User: The target is a DUF2087 domain-containing protein from Spirochaetota.

Target sequence: MTFMENVENLKTIVNSDGIIIRWPKKKEEKRAVLEYLITKFEKGCKYSELEVNLIIKKWHSFGDHSLLRRELYDAFLMDRSPDCSEYWVHETE

Starting nanobody, with both chains numbered sequentially: QVQLQESGGGTVQPGGSLKLSCSAAPELTISKYNMGWFRQAPGQEREFVAGILRIDDITYYADSVKGRFTISRDNAMNAVYLQMNSVKAEDTAVYYCAARSPRRASLGVSGFDYWGQGTQVTVSS

Computed backbone of the complex, before any changes:
């Protein structure tokens, strides 16, 4: 999927302020939302679950930060410690 | 030398307002840190009050102060502030400014690397 196609797909899901306004039904749109959302986190930083939730709450408007946090983990975009005390952007090797 | 220095403490009546300041020494660049305010009343553990994340200046608050207190930072002045509105007797405490590396996730006292000496706030009628 090209960069322009990803931008076009996001236009109906992400508003002009960059806020994710709905959780889409299509698998490819879900992936695009998550790839956008992970850009709001910095590589090399460690986040508590509270901080992850705060960042996710800033960038979406449908009130389900727990869903988005789990989806980031399940998509291998965000890693976490076994006790969920630390989260970080998945590092590509 | 002192890396964080609080000021602005004093006596205030219930329902009143007070603004605390925290100035950082030049060698401690606050824009690189997650900043927080903590407080400690006599005989109590130091407790979290307010925090401001390095990323996007996202703010968050203890439930006991939400809607009454506002944390902010001024990176140009290398300073952090706590605006305290609608103060209550239970807000009486020593207030501490603190800095935490974004490379560590701990939000408790043990997660913060640098601390000020504290400034007393007393709410009395």

Every structure and binding effect discussed here is computed rather than measured. What does the replacement I58F in the binder's CDR2 do?

Model: The mutant is expected to be a much weaker binder than the starting design. Binder Ile58 rests against Ile55 and Lys58 on a target helix, whereas with phenylalanine the nanobody has no reliably predicted placement. The aromatic ring may be too bulky for this spot. The starting design stays.

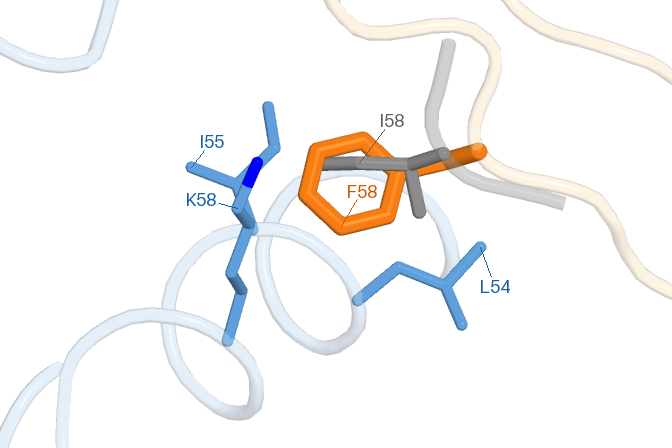
I58F beside target Leu54, Ile55 and Lys58, with the old side chain in gray, the new one in orange and target residues in blue. Throughout, dashed lines are the polar contacts of just the one model drawn; the description keeps to bonds found in a majority of the models.

User: What about A105S, in CDR3?

Model: This too is expected to give a much weaker binder, and it is dropped. Binder Ala105 nestles among the target's loop residues Lys46, Tyr47, Ser48 and Glu86. No dependable complex emerges with serine, perhaps because its hydroxyl would have to shed water in a snug site without finding a good hydrogen-bond partner.

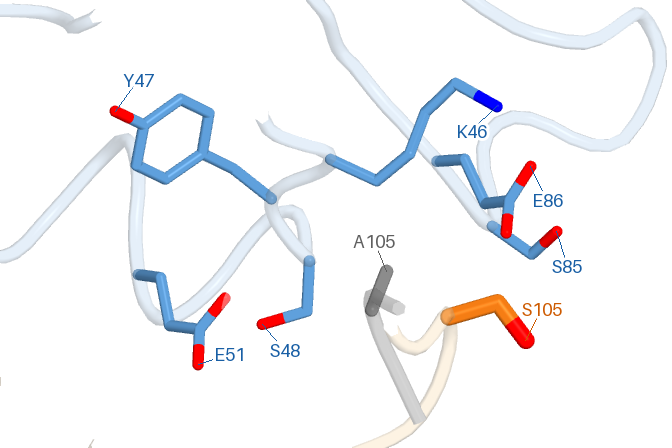
A105S among target Lys46, Tyr47, Ser48 and Glu86.

User: And R104G together with A105P?

Model: A far weaker binder is expected, so neither is kept. Binder Arg104 only grazes target Lys46, while Ala105 sits close against the target's loops, and the mutant's position on the target is uncertain. Glycine loosens a backbone and proline restricts it, so either could distort CDR3.

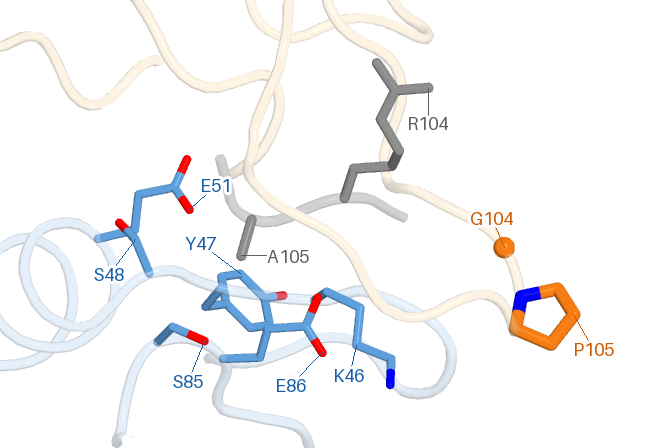
R104G and A105P, laid onto the earlier design's pose, near target Lys46, Tyr47, Ser48 and Glu86.

User: How does L53M in CDR2 fare alongside R104Q?

Model: This mutant is expected to be a stronger binder and becomes the best design so far. Binder Leu53 lies against target Glu51 alone, while Met53 also reaches Tyr47, Leu54 and Ile55. Binder Gln104 brushes target Lys46 just as arginine does, and binder Asp56 gains a salt bridge to target Lys58. The longer, flexible methionine plausibly fills a hydrophobic patch better, although the two replacements cannot be credited separately.

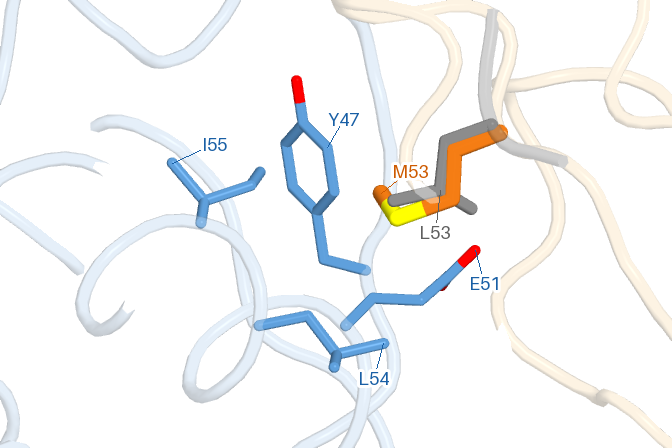
L53M with target Tyr47, Glu51, Leu54 and Ile55.

User: What happens when D56A is added in CDR2?

Model: The result is expected to be a stronger binder, and Ala56 is carried forward. Binder Asp56 both touches target Lys58 and pairs with its charge, while alanine keeps only the touch. An exposed salt bridge may return less than it costs to strip water from the charged groups, which could explain why a small neutral residue does better.

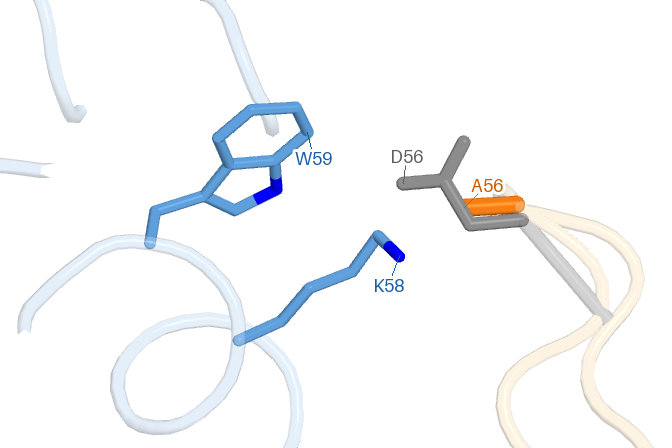
D56A next to target Lys58 and Trp59.

User: What do R54Y and Q104D do together?

Model: They are expected to make a much weaker binder than the best design so far, and both are discarded. In CDR2, Arg54 forms a salt bridge with target Glu42. Tyrosine hydrogen-bonds to that glutamate and lies against it and target Cys45, but offers no positive charge. Binder position 104 still only skims target Lys46. The lost charge pair is a plausible cause, though the aspartate may contribute.

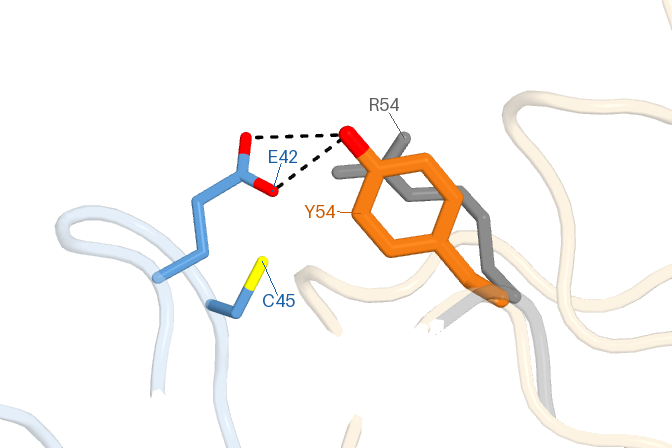
R54Y beside target Glu42 and Cys45.

User: How about S110E with F112Y, both in CDR3?

Model: A stronger binder is expected, making this the best design so far, with both replacements retained. Neither position holds a lasting contact with the target before or after, so the contacts do not explain the gain.

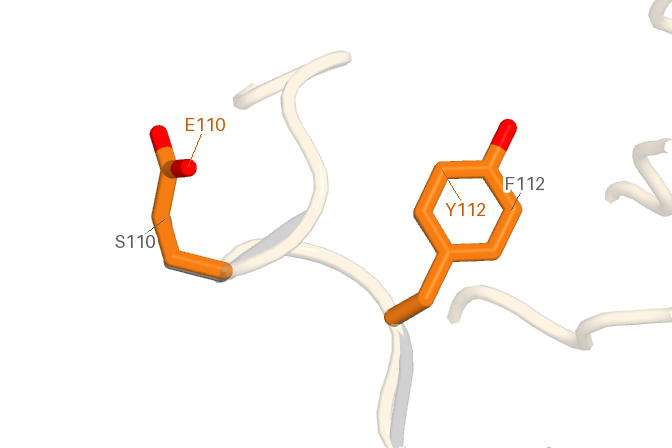
S110E and F112Y, with no target residue near enough to be drawn.

User: What does N34I do in CDR1?

Model: The mutant is expected to be a far weaker binder, so Asn34 stays. This asparagine makes only glancing contact with target Glu51, yet with isoleucine the complex cannot be modelled with confidence. A branched hydrophobic group may sit poorly beside the glutamate or disturb the binder's neighbouring loops.

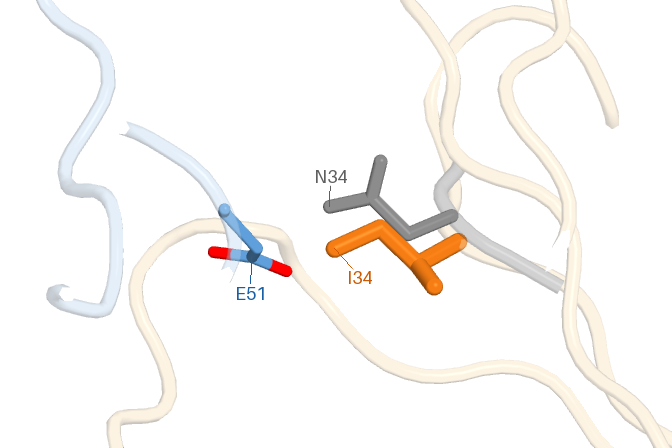
N34I near target Glu51.

User: And I58D?

Model: Aspartate is expected to yield a much weaker binder and is not adopted. In the best design so far, binder Ile58 covers target Leu54, Ile55 and Lys58. Asp58 trades that for a salt bridge with the lysine. Binder Ile55 also loses target Phe41 and Ile55, and binder Pro102 loses target Cys45. A charge pair apparently cannot substitute for hydrophobic contact along this helix.

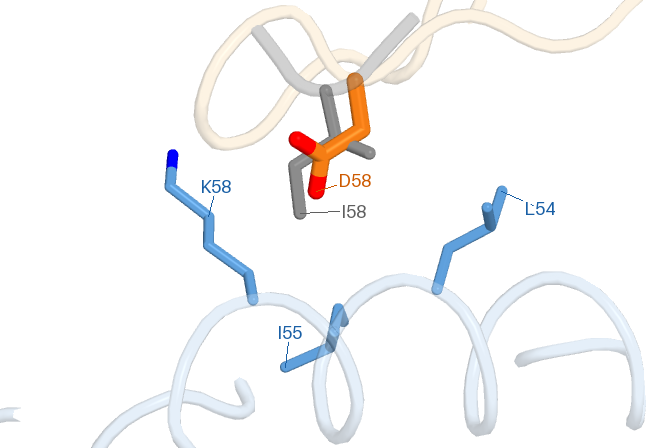
I58D with target Leu54, Ile55 and Lys58.

User: What is the effect of Q104Y?

Model: It is expected to produce a weaker binder, so glutamine remains. Either side chain at binder position 104 just grazes target Lys46. The ring adds no new contact, and the interface offers no clear reason for the decline.

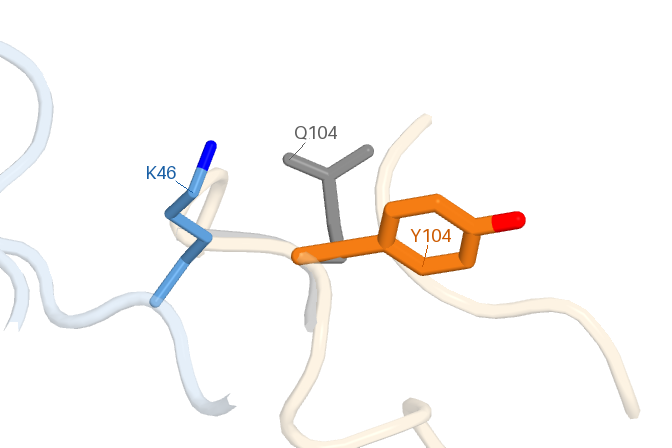
Q104Y beside target Lys46.

User: What if I58S is combined with R103K in CDR3?

Model: That mutant is expected to be a weaker binder and is set aside. Binder Ser58 still meets target Leu54 but gives up Ile55 and Lys58. Binder Lys103, like the arginine, lightly brushes target Gly44 and Lys46. Nearby, binder Ile55 exchanges target Phe41 for Tyr47, and the backbone of binder Ala56 gains a hydrogen bond to target Lys58. Reduced hydrophobic cover of the helix is a likely cause, although this pair does not isolate it.

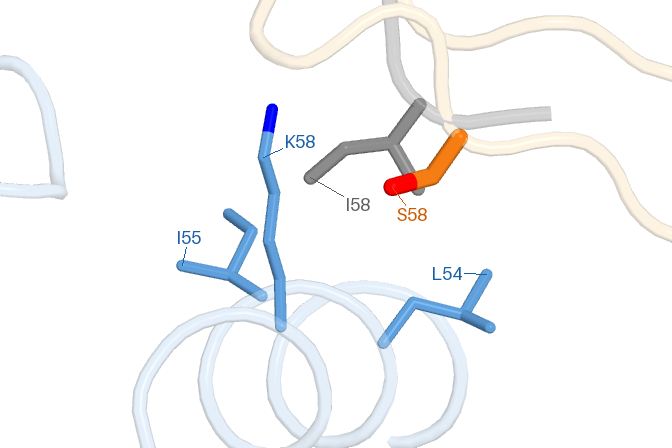
I58S with target Leu54, Ile55 and Lys58.

User: How does M53W turn out?

Model: A much weaker binder is expected, and methionine is kept. Binder Met53 fits among target Tyr47, Glu51, Leu54 and Ile55, while the tryptophan mutant has no trustworthy bound arrangement. A space that accepts a slender, flexible chain probably cannot hold a rigid double ring.

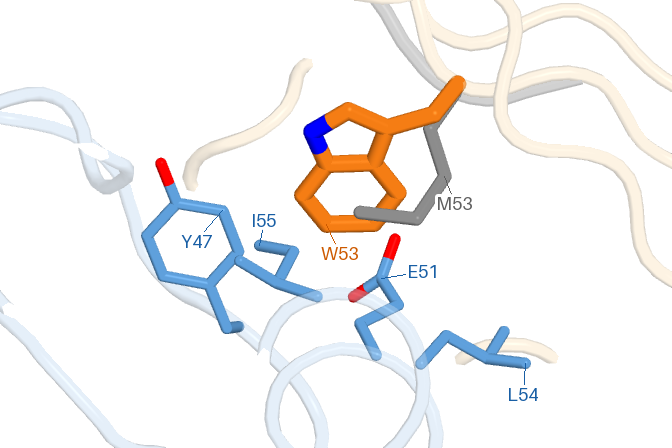
M53W, laid onto the earlier design's pose, among target Tyr47, Glu51, Leu54 and Ile55.

User: What about R103K with L107V, both in CDR3?

Model: This is expected to be about as strong a binder as the best design so far, which stays unchanged. Binder position 103 keeps its charge and its faint contact with target Gly44 and Lys46. Binder Leu107 touches target Ser48, Leu50 and Glu51, while the shorter valine reaches only Glu51. Unless the replacements offset each other, both seem tolerated, which also points to serine as the trouble in the earlier I58S pairing.

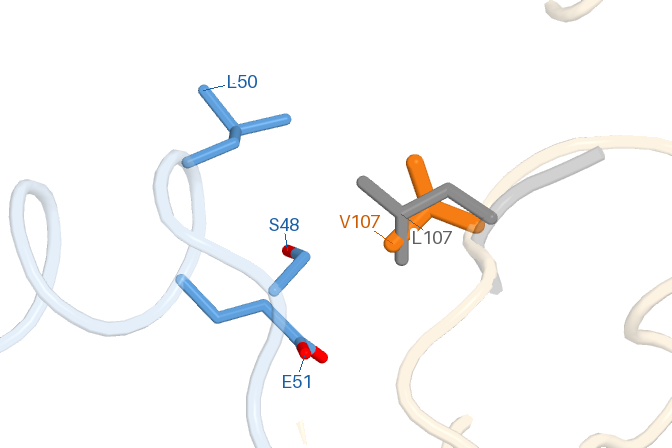
L107V near target Ser48, Leu50 and Glu51.

User: And R54K with L107W?

Model: The pair is expected to make a far weaker binder, so neither goes forward. Binder Lys54 preserves the salt bridge to target Glu42, but Trp107 loses leucine's contacts with target Ser48, Leu50 and Glu51 and settles on no others. Tryptophan may be too large to lie there, though a cost from the lysine cannot be excluded.

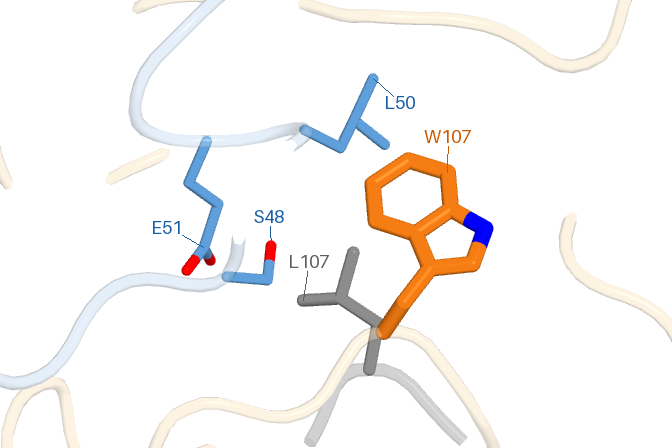
L107W with target Ser48, Leu50 and Glu51.

User: What does A105L do?

Model: With leucine, the nanobody is expected to be a much weaker binder, and alanine stays. Binder Ala105 tucks against target Lys46, Tyr47 and Glu86. Leu105 loses the tyrosine, and binder Pro102 comes away from target Cys45. The larger side chain seems to prop CDR3 off the surface, consistent with a tight site that also disfavors serine.

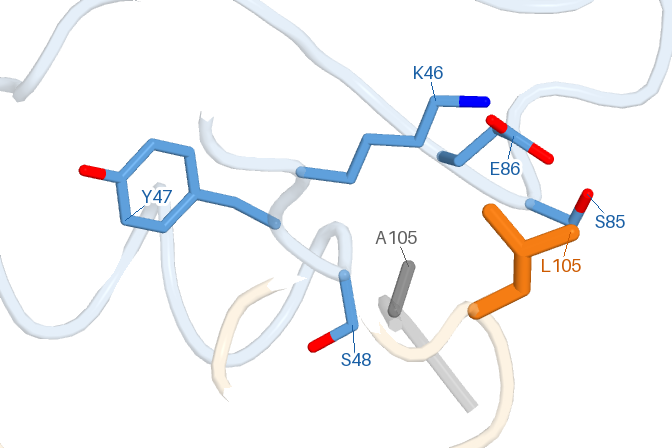
A105L among target Lys46, Tyr47, Ser48 and Glu86.

User: How does P102Y in CDR3 compare?

Model: It is expected to be a weaker binder than the best design so far and is not retained. Binder Pro102 leans on target Cys45 and shares a backbone-to-backbone hydrogen bond with target Lys46. Tyrosine keeps both and adds target Gly44, so lost contacts are not the explanation. Proline's rigidity may help hold the loop in shape.

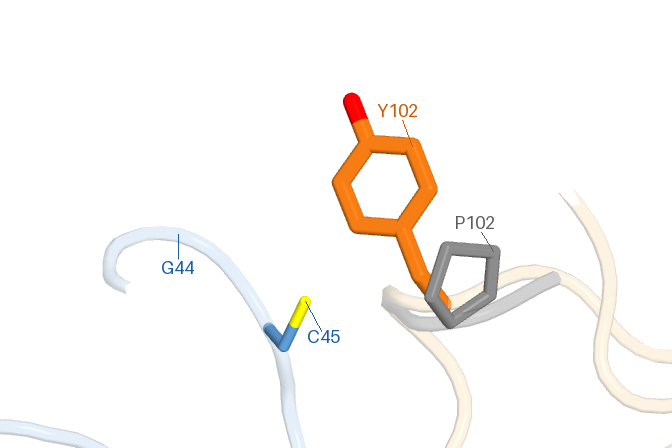
P102Y beside target Gly44 and Cys45.

User: What happens with I58T plus R100G in CDR3?

Model: A much weaker binder is expected, and both are rejected. Binder Thr58 keeps target Lys58 but loses Leu54 and Ile55, while Gly100 removes the arginine's salt bridge to target Glu51.

The nanobody also shifts. Its Arg54 leaves target Glu42 to pair with Glu51 and hydrogen-bond to the Lys46 backbone, its Asn34 hydrogen-bonds to target Glu51, and its Ile55 loses target Phe41 and Ile55. The new polar contacts apparently do not make up for those lost, and either replacement could be responsible.

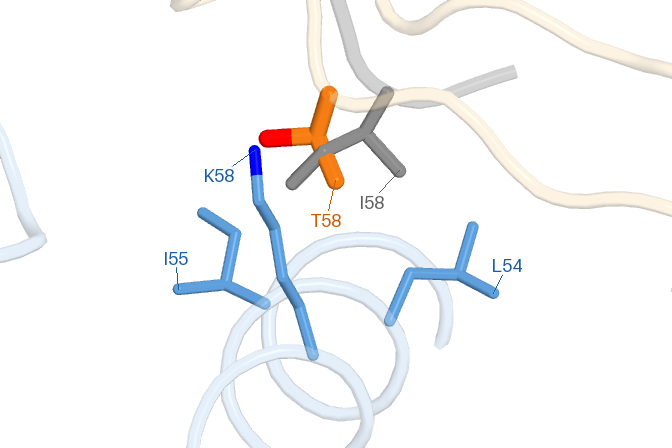
I58T with target Leu54, Ile55 and Lys58.

User: Which design is best overall?

Model: It is the one carrying L53M, D56A, R104Q, S110E and F112Y. It is expected to be a much stronger binder than the starting nanobody, and its interface is predicted with confidence.

Its sequence: QVQLQESGGGTVQPGGSLKLSCSAAPELTISKYNMGWFRQAPGQEREFVAGIMRIADITYYADSVKGRFTISRDNAMNAVYLQMNSVKAEDTAVYYCAARSPRQASLGVEGYDYWGQGTQVTVSS

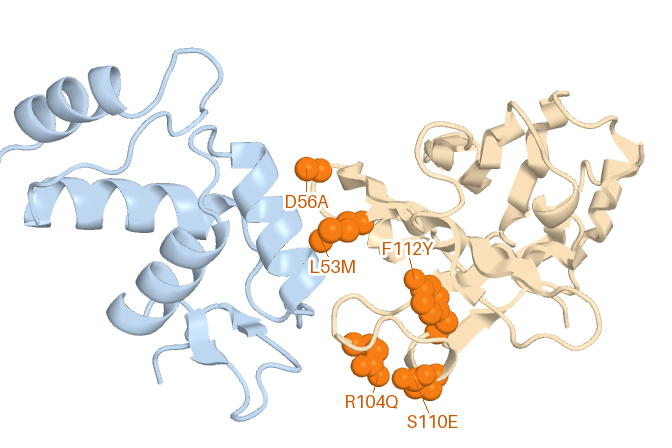
The whole final complex, with the target in pale blue, the binder in pale orange and side chains that differ from the start as orange spheres.

User: What does this target want from a binder?

Model: The predictions favor medium-sized hydrophobic side chains from CDR2 against the target's helix. Binder Met53 reaches target Tyr47, Glu51, Leu54 and Ile55, and binder Ile58 covers target Leu54, Ile55 and Lys58. At binder position 56, alanine is preferred to aspartate. The binder's Ile55 and Tyr60 extend this surface, though no mutant tests them.

They also favor keeping positive charges opposite the target's glutamates, with binder Arg54 at Glu42 and binder Arg100 at Glu51, although both arginines are only ever replaced alongside another residue. In CDR3, the preference is for rigid Pro102 and small Ala105 against the target's loops, and an aliphatic residue such as leucine or valine at 107. The binder's Glu110 and Tyr112 help as a pair without steady target contact.

The replacements to avoid, on these predictions, are bulky rings at binder positions 53, 58, 102, 104 and probably 107, small polar or acidic residues at 58, serine or leucine at 105, and isoleucine at 34. Close fit appears to matter more here than extra bulk or a salt bridge to target Lys58.